Side-chain edits in a minibinder for a bacterial CoA-binding protein

The target is a bacterial CoA-binding domain-containing protein, or possibly one domain of it, with this sequence: MNHDSYTSDYLRDILSETRTIAVVGASPKPERPSYGVIQFLIACGYEVIPVNPGFAGKTILGQTVHASLADVPAVDMVDVFRNSDAVGGVVDEVLAMPELPKLIWMQIGVRNDEAAARAEAEGIKVGMNRCPKIDYPRVMKR

The starting design is a 66-residue minibinder: SAEKEFEDLLKSIYDKMGLSISFEEFKKLAISFFEDDPEHLDNMDAEDKQELRNFLKKLAKFIKFQ

Modelled complex:
Amino acid sequence: MNHDSYTSDYLRDILSETRTIAVVGASPKPERPSYGVIQFLIACGYEVIPVNPGFAGKTILGQTVHASLADVPAVDMVDVFRNSDAVGGVVDEVLAMPELPKLIWMQIGVRNDEAAARAEAEGIKVGMNRCPKIDYPRVMKR
Amino acid sequence: SAEKEFEDLLKSIYDKMGLSISFEEFKKLAISFFEDDPEHLDNMDAEDKQELRNFLKKLAKFIKFQ
Repeated sequence: MNHDSYTSDYLRDILSETRTIAVVGASPKPERPSYGVIQFLIACGYEVIPVNPGFAGKTILGQTVHASLADVPAVDMVDVFRNSDAVGGVVDEVLAMPELPKLIWMQIGVRNDEAAARAEAEGIKVGMNRCPKIDYPRVMKR
Repeated sequence: SAEKEFEDLLKSIYDKMGLSISFEEFKKLAISFFEDDPEHLDNMDAEDKQELRNFLKKLAKFIKFQ
């Protein structure tokens, strides 16, 4: 798939099919962009599960932070707030989950074509260098 | 104030990037990623400020090339 751009239909389909989202690299600091994105996703009605080994046991917007994806129940989307070089390891964790998510979403400034190809080979959809806080209002609009 | 420092940083990035959207639109989008509580902005350490600068540059680049 060409990941240099996505159609509105592609983005709309993945956002409308999603109910539960694991946010990897989530921070409890309100000054970090992951916080505002989690807040937005909760406001849209998504169930959000924050994941960060550095903040395990803390809470973000009422949600308990999990140490790893191994501790998380099945989710529809994995949203990645990690450096592009770390995405390969996140995909390793995703592929080890008992039930695979429908998609992996990589945030603004996050892109890893090798990791995306590995996920797609297992039937997982991928969005790179996007943010649902920006795309949701644009594509979910009537 | 932290709010003034934030706006000055936004303006600096905006002026350098040549974005097609207005400064007020860029500012509204940037603010939407952060809690509006002024106390949180006042408590940023040096690492938080650097991460804020890095994110705002990534956001501007995203807007320019999308």

The site on the target has two parts. One runs from the loop of Lys29, Pro30, Glu31 and Arg32 into a helix bearing Pro33, Gly36 and Val37. The other joins the loop residues Ile108, Gly109, Asn129, Arg130 and Cys131 with helical Lys133 and Ile134. The binder meets them mainly with its second and third helices and the loop between them.

All structures and effects here are computed, and none has been confirmed by experiment. Each mutant is made from, and compared with, the best design so far, called the current lead.

The edit p.His40Leu replaces a binder loop histidine that rests on the target's Pro30. Is this mutant a weaker or stronger partner for the target? Much weaker, the prediction says, and the starting design remains the current lead. The mutant cannot be placed reliably on the target, so there are no new contacts to explain the loss.

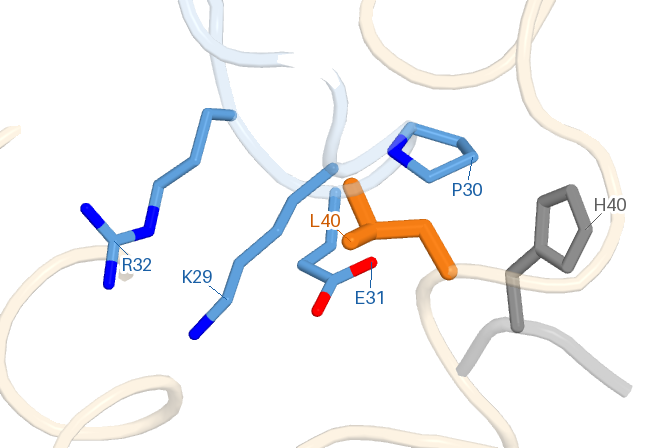
The edit p.His40Leu laid onto the earlier pose, with the old side chain gray, the new one orange, and target Lys29, Pro30, Glu31 and Arg32 blue. Each close-up shows one of several predicted models, with close polar atoms joined by dashes; the text goes by what most predictions agree on, which may be fewer bonds.

Next, p.Glu35Pro changes a binder loop residue lying against target Pro30, while p.Lys58Asn changes a third-helix residue against target Gly109. What does the pair do to binding? It greatly enhances predicted binding, and both edits are carried forward. The new residues keep the same partners, while binder Asp48 stops pressing against target Glu31. Proline may stiffen the loop in a useful shape, but neither edit is tested alone, so neither can take the credit.

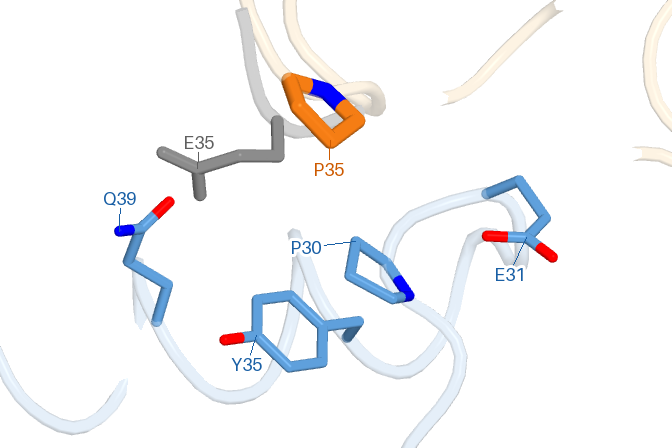
The edit p.Glu35Pro, with target Pro30, Glu31, Tyr35 and Gln39.

In the binder's third helix, Phe55 sits against target Pro33. Is it true that p.Phe55Gln would impair recognition of the target? True, modelled recognition is severely impaired, and no dependable bound arrangement emerges. Aromatic rings stack well on proline, and a flexible, polar glutamine probably cannot supply the same surface.

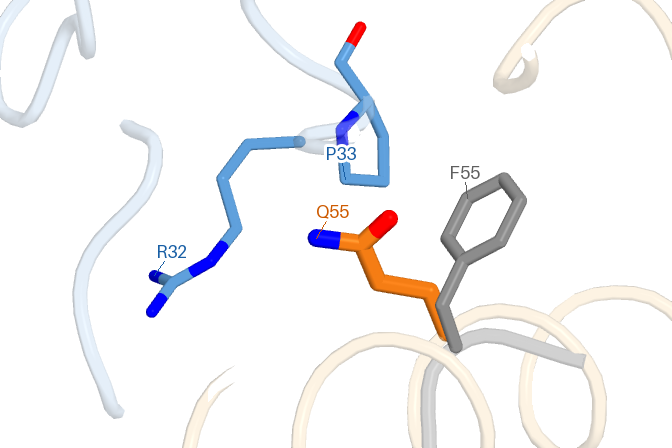
The edit p.Phe55Gln laid onto the earlier pose, with target Arg32 and Pro33.

The binder's loop residue Met44 leans on target Glu31, and its third-helix Leu59 just grazes target Ile108 and Ile134. Are p.Met44Glu and p.Leu59Lys together good or bad news for binding? Very bad news, by the prediction, which yields no trustworthy complex. Glutamate may be repelled by Glu31, and lysine may disturb a hydrophobic spot, but this mutant cannot separate those effects.

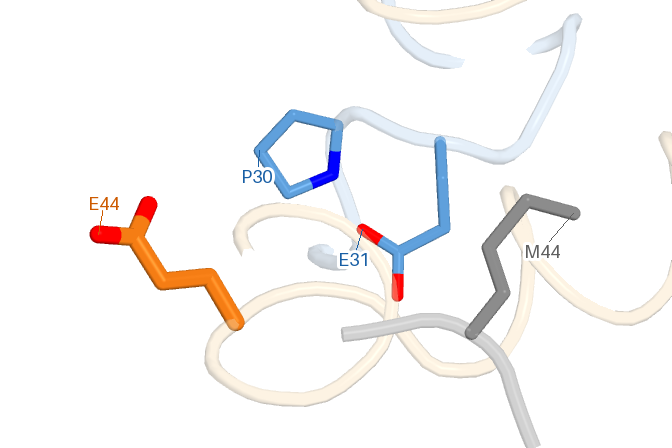
The edit p.Met44Glu laid onto the earlier pose, with target Pro30 and Glu31.

Asp48, in the binder's third helix, forms salt bridges with target Lys29 and Arg32, although it lies near the similarly charged Glu31. Is p.Asp48Tyr an upgrade over the current lead? No, it is a large predicted downgrade. Tyrosine lies against Glu31 and Arg32 and hydrogen-bonds to the Glu31 backbone. Nearby, binder His40 shifts from target Pro30 to Glu31, binder Met44 loses Glu31, and binder Glu51 now forms a salt bridge with Arg32. The new contacts apparently do not repay the loss of aspartate's charge pairing.

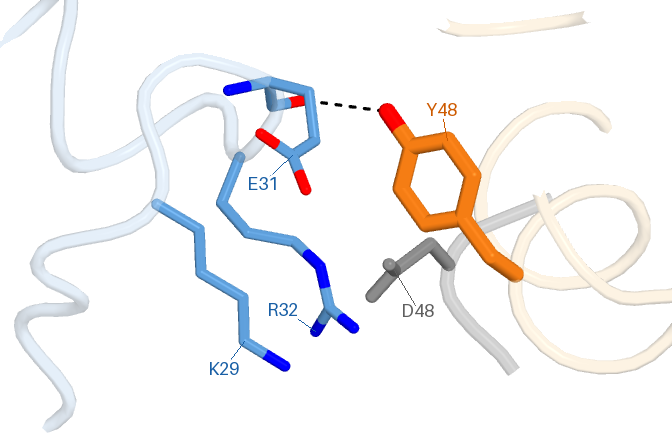
The edit p.Asp48Tyr, with target Lys29, Glu31 and Arg32.

The edit p.Leu59Ser changes only the binder leucine that skims target Ile108 and Ile134. Does it make a weaker or stronger partner? A far weaker one is predicted, with no reliable placement on the target. Such light contacts hardly explain so large a loss. Leucine may instead support the binder's own hydrophobic packing, which would also fit the earlier mutant with lysine here.

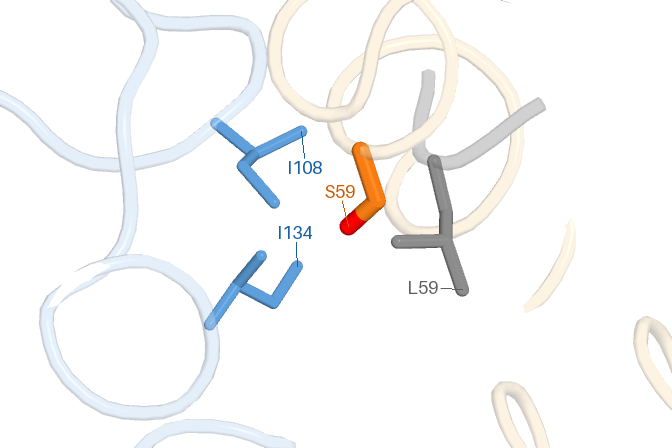
The edit p.Leu59Ser laid onto the earlier pose, with target Ile108 and Ile134.

Now p.His40Leu returns, in a binder carrying Pro35 and Asn58, where His40 still rests on target Pro30. What does it do to binding here? It enhances computed binding and joins the current lead. Leucine settles against target Glu31, presumably along the nonpolar part of that residue. Since the same edit fares badly in the starting design, its value depends on its surroundings. Perhaps Pro35 positions the loop to suit leucine, though a role for Asn58 cannot be excluded.

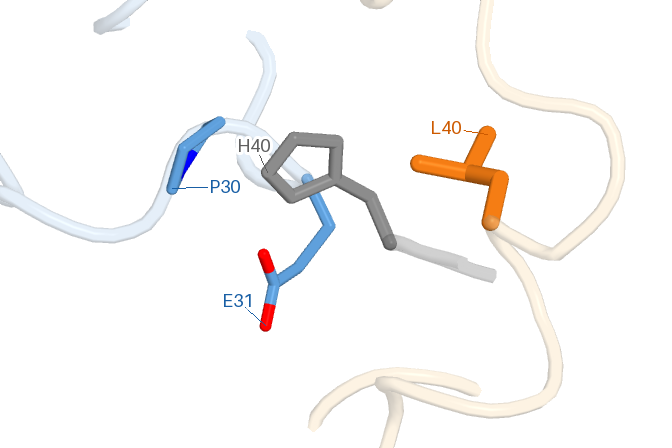
The edit p.His40Leu, with target Pro30 and Glu31.

Glu47, in the binder's third helix, makes only glancing contact with target Arg32. Would p.Glu47Trp impair recognition of the target? Yes, predicted recognition falls sharply. Tryptophan also merely brushes Arg32, so the contacts do not explain the result. Losing a negative charge near the arginine is one possible cause.

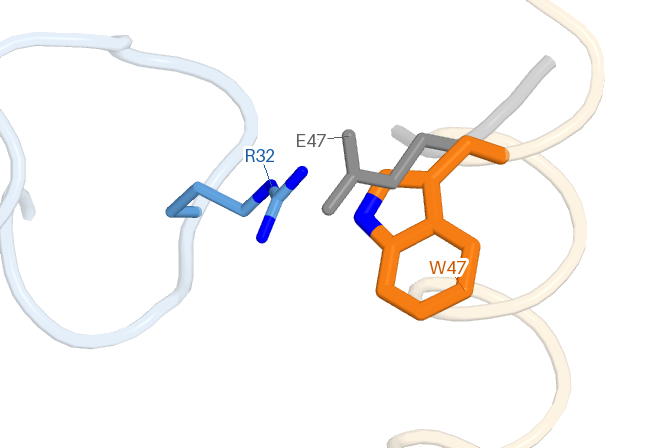
The edit p.Glu47Trp, with target Arg32.

The edits p.Phe55Gly and p.Phe62Asp both fall in the binder's third helix, where Phe55 covers target Pro33 and Phe62 nestles among target Ile108, Asn129, Arg130 and Ile134. Is this good or bad news for binding? Very bad news in the computed result, which offers no convincing complex. Removing both rings probably strips nonpolar cover from both parts of the site, and glycine may also loosen the helix. Each edit's share is unknown.

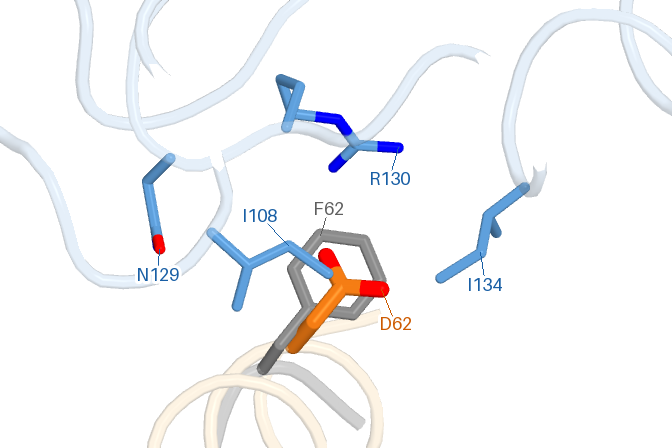
The edit p.Phe62Asp, with target Ile108, Asn129, Arg130 and Ile134.

From the binder's second helix, Phe33 reaches target Val37, Cys131, Lys133 and Ile134. Is p.Phe33Ile an upgrade for binding? No, it is a steep predicted downgrade, and the binder's position becomes uncertain. Isoleucine is hydrophobic too, which suggests that this patch needs the reach or flat shape of the ring.

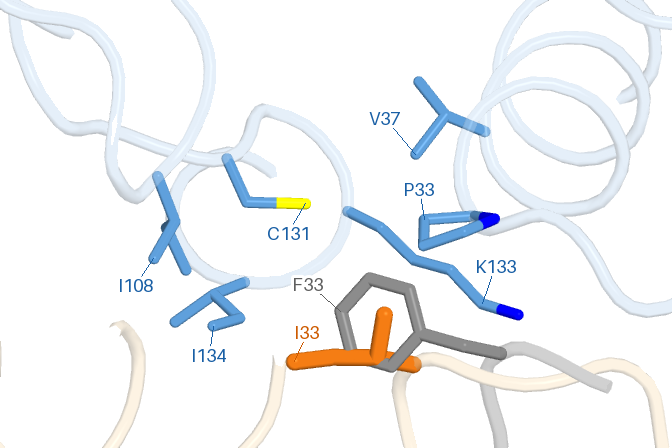
The edit p.Phe33Ile, with target Pro33, Val37, Ile108, Cys131, Lys133 and Ile134.

The binder's loop residue Asn43 scarcely reaches target Glu31. Is the p.Asn43Arg mutant a weaker or stronger partner? Stronger, according to the prediction, and it becomes the current lead. Arginine lies along Glu31 and forms a salt bridge with it, while binder Asp48 no longer sits close to that like charge. The gain plausibly comes from adding an attraction and easing a repulsion at once.

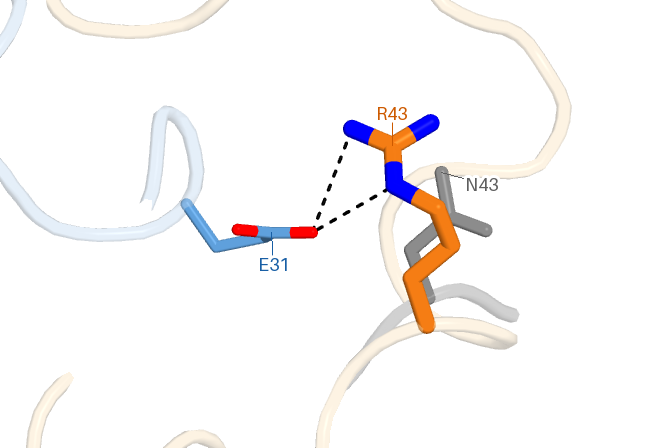
The edit p.Asn43Arg, with target Glu31.

Phe34, at the start of the binder's loop, contacts target Glu31 and Pro33. What does p.Phe34Lys do to binding? It heavily impairs modelled binding. Lysine finds no lasting partner on the target, binder Phe33 loses target Val37, and binder Pro35 slides from target Pro30 to Glu31, which binder Asp48 again crowds. The ring seems to help seat its neighbours as well as making contacts of its own.

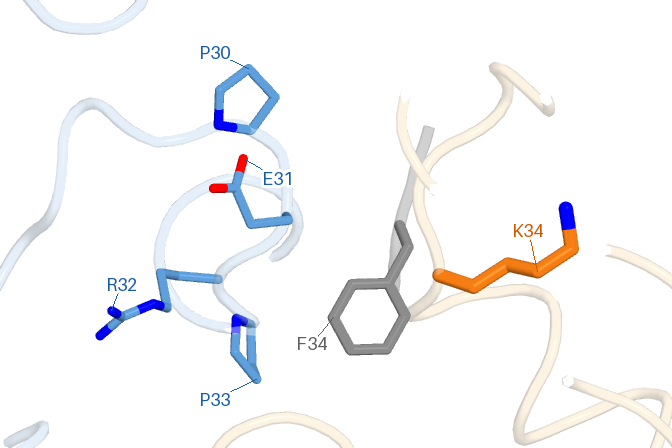
The edit p.Phe34Lys, with target Pro30, Glu31, Arg32 and Pro33.

The edit p.Phe33Val revisits the binder ring that meets target Val37, Cys131, Lys133 and Ile134. Is it true that it would impair recognition? True, and the predicted loss is large. Valine touches target Pro33 and Ile134 and makes a backbone hydrogen bond to Lys133, but misses Val37 and Cys131. Binder Leu29 also leaves Ile134, while the binder's loop gains contacts with target Pro30, Tyr35 and Gly36. Like isoleucine, valine is probably too short to fill the ring's place.

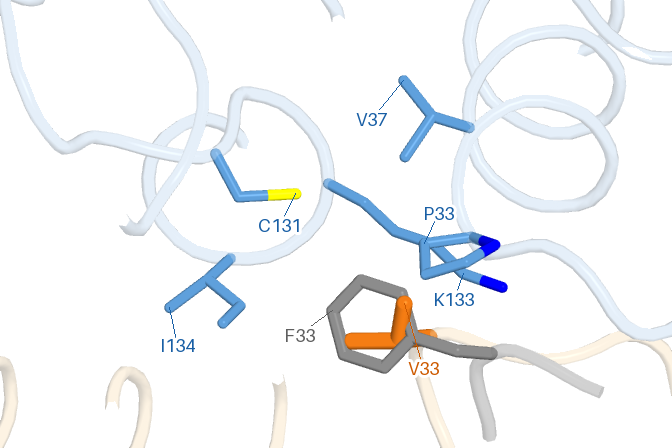
The edit p.Phe33Val, with target Pro33, Val37, Cys131, Lys133 and Ile134.

Glu51, in the binder's third helix, lies against target Arg32. Is p.Glu51Ser good or bad news for binding? Neither, as predicted binding is about the same, and the current lead keeps its glutamate. Serine still contacts Arg32. Glu51 forms no salt bridge with that arginine in the current lead, which may be why its charge is dispensable.

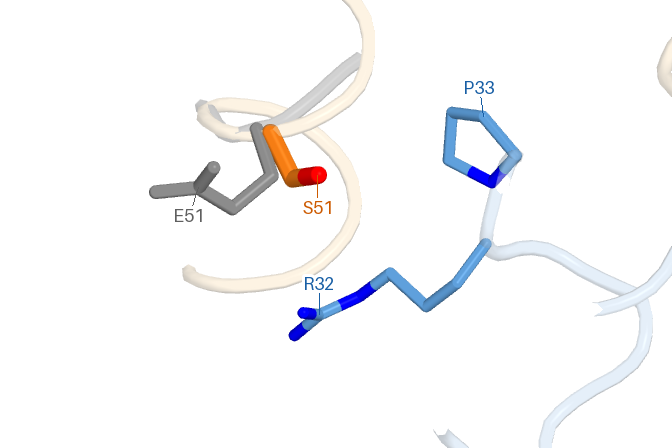
The edit p.Glu51Ser, with target Arg32 and Pro33.

Ser32, in the binder's second helix, makes a backbone hydrogen bond to target Lys133. Is p.Ser32Glu an upgrade over the current lead? No, it is a predicted downgrade, though milder than the earlier losses. The backbone bond persists, and glutamate gains no salt bridge with the lysine. The contacts leave the decline unexplained, but they show that neighbouring opposite charges need not pair.

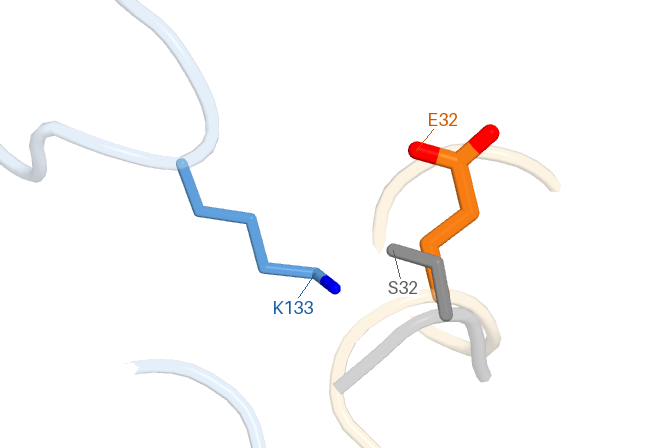
The edit p.Ser32Glu, with target Lys133.

With p.Phe55Leu, an aliphatic side chain replaces the binder ring over target Pro33. Is the mutant a weaker or stronger partner? Far weaker, as modelled. Leucine still touches Pro33, but binder Phe34 no longer does. Binder Leu40 picks up target Pro30, and binder Asp48 is again near the negative charge of target Glu31. Taken with the glutamine mutant, this suggests that the position needs a broad ring, and that hydrophobicity alone is not enough.

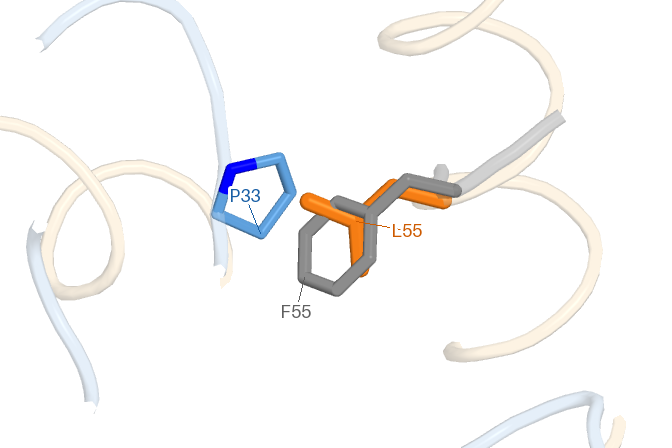
The edit p.Phe55Leu, with target Pro33.

The edit p.Phe33Ser puts a small polar residue where the binder's ring meets target Val37, Cys131, Lys133 and Ile134. What happens to binding? It is predicted to suffer greatly, with no well-defined complex. Serine probably leaves this largely nonpolar patch uncovered, consistent with the shortfall in size inferred for isoleucine and valine.

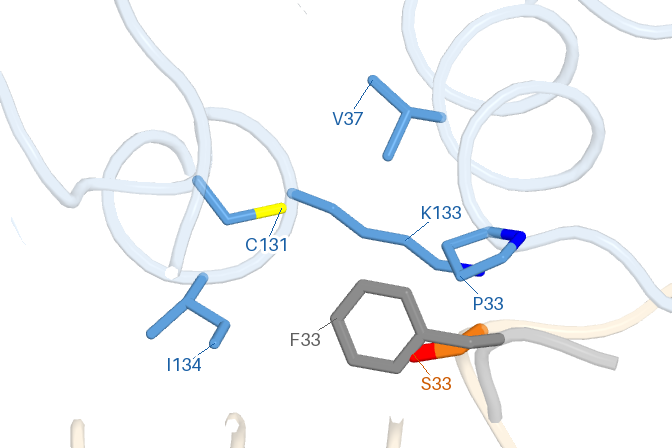
The edit p.Phe33Ser, with target Pro33, Val37, Cys131, Lys133 and Ile134.

Neither the binder's loop residue Asp36 nor its third-helix Ile63 is in consistent touch with the target. Would p.Asp36Leu with p.Ile63Val impair recognition? Yes, computed recognition is much poorer. The new residues do not engage the target either, yet binder Phe33 loses target Val37, binder Pro35 loses target Pro30, and binder Asp45 loses its salt bridge to target Lys29. Binder Leu40 gains Pro30, and binder Asp48 nears target Glu31. An indirect change in loop shape or helix packing seems likely, and either edit could be responsible.

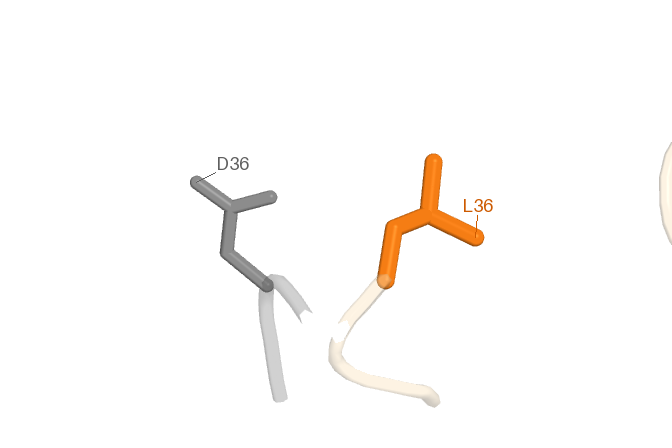
The edit p.Asp36Leu, with the old binder laid onto the new pose and no target residue close enough to draw.

The edits p.Glu51Gly and p.Phe62Asp alter the binder's third helix, where Glu51 meets target Arg32 and Phe62 now meets target Ile108, Arg130 and Ile134. Is the pair good or bad news for binding? Very bad news, the prediction indicates, with no credible placement on the target. Because serine is tolerated at binder position 51 and both mutants carrying Asp62 fare badly, suspicion falls on the lost ring. Still, that edit is never tested alone, and glycine could weaken the helix.

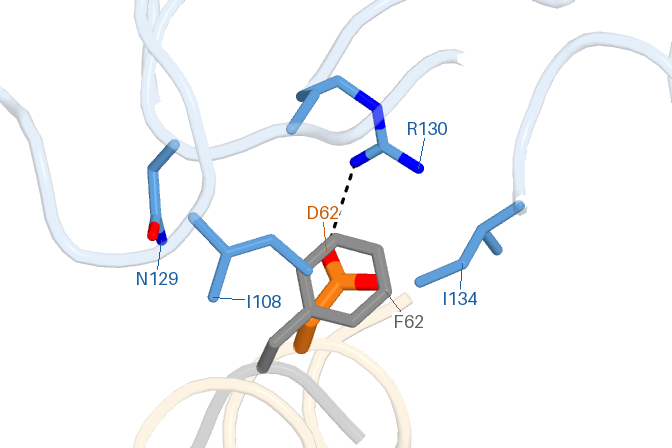
The edit p.Phe62Asp, with target Ile108, Asn129, Arg130 and Ile134.

The best design overall carries p.Glu35Pro, p.Lys58Asn, p.His40Leu and p.Asn43Arg. Its predicted binding is far better than that of the start, and its interface is modelled with confidence. Its sequence is: SAEKEFEDLLKSIYDKMGLSISFEEFKKLAISFFPDDPELLDRMDAEDKQELRNFLKNLAKFIKFQ

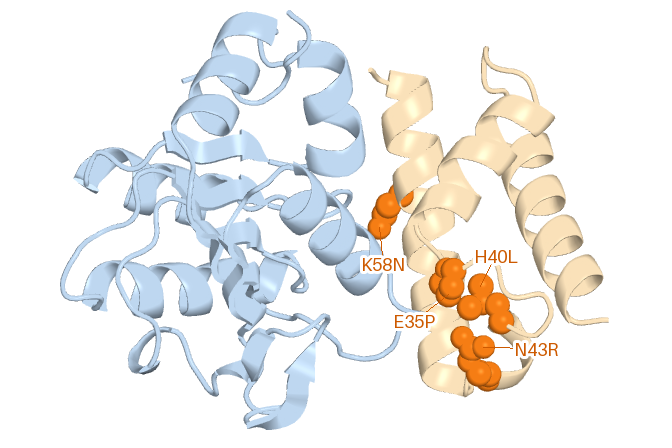
The whole final complex, with the target pale blue, the binder pale orange, and side chains that differ from the start as orange spheres.

Against this target, the predictions favor a binder built around aromatic rings: Phe33 on the patch formed by target Val37, Cys131, Lys133 and Ile134, and Phe34 and Phe55 on target Pro33. Even other hydrophobic side chains, where tried at binder positions 33 and 55, are poor substitutes. Binder Phe62, against target Ile108, Arg130 and Ile134, also appears worth keeping, though the evidence comes only from paired edits.

Along the target's charged loop, the predictions favor complementary charges, with binder Asp48 pairing with target Lys29 and Arg32, and binder Arg43 with target Glu31. In the binder they also favor Pro35 and Asn58 as a pair, and Leu40 once that pair is present. Binder position 51 accepts either glutamate or serine.

The predictions argue against shrinking the binder's rings, trading Asp48 for tyrosine, or placing glutamate at position 32 or tryptophan at position 47. They also counsel care with binder residues that have little or no target contact, such as Leu59 and the pair Asp36 and Ile63, which may hold the contacting side chains in place.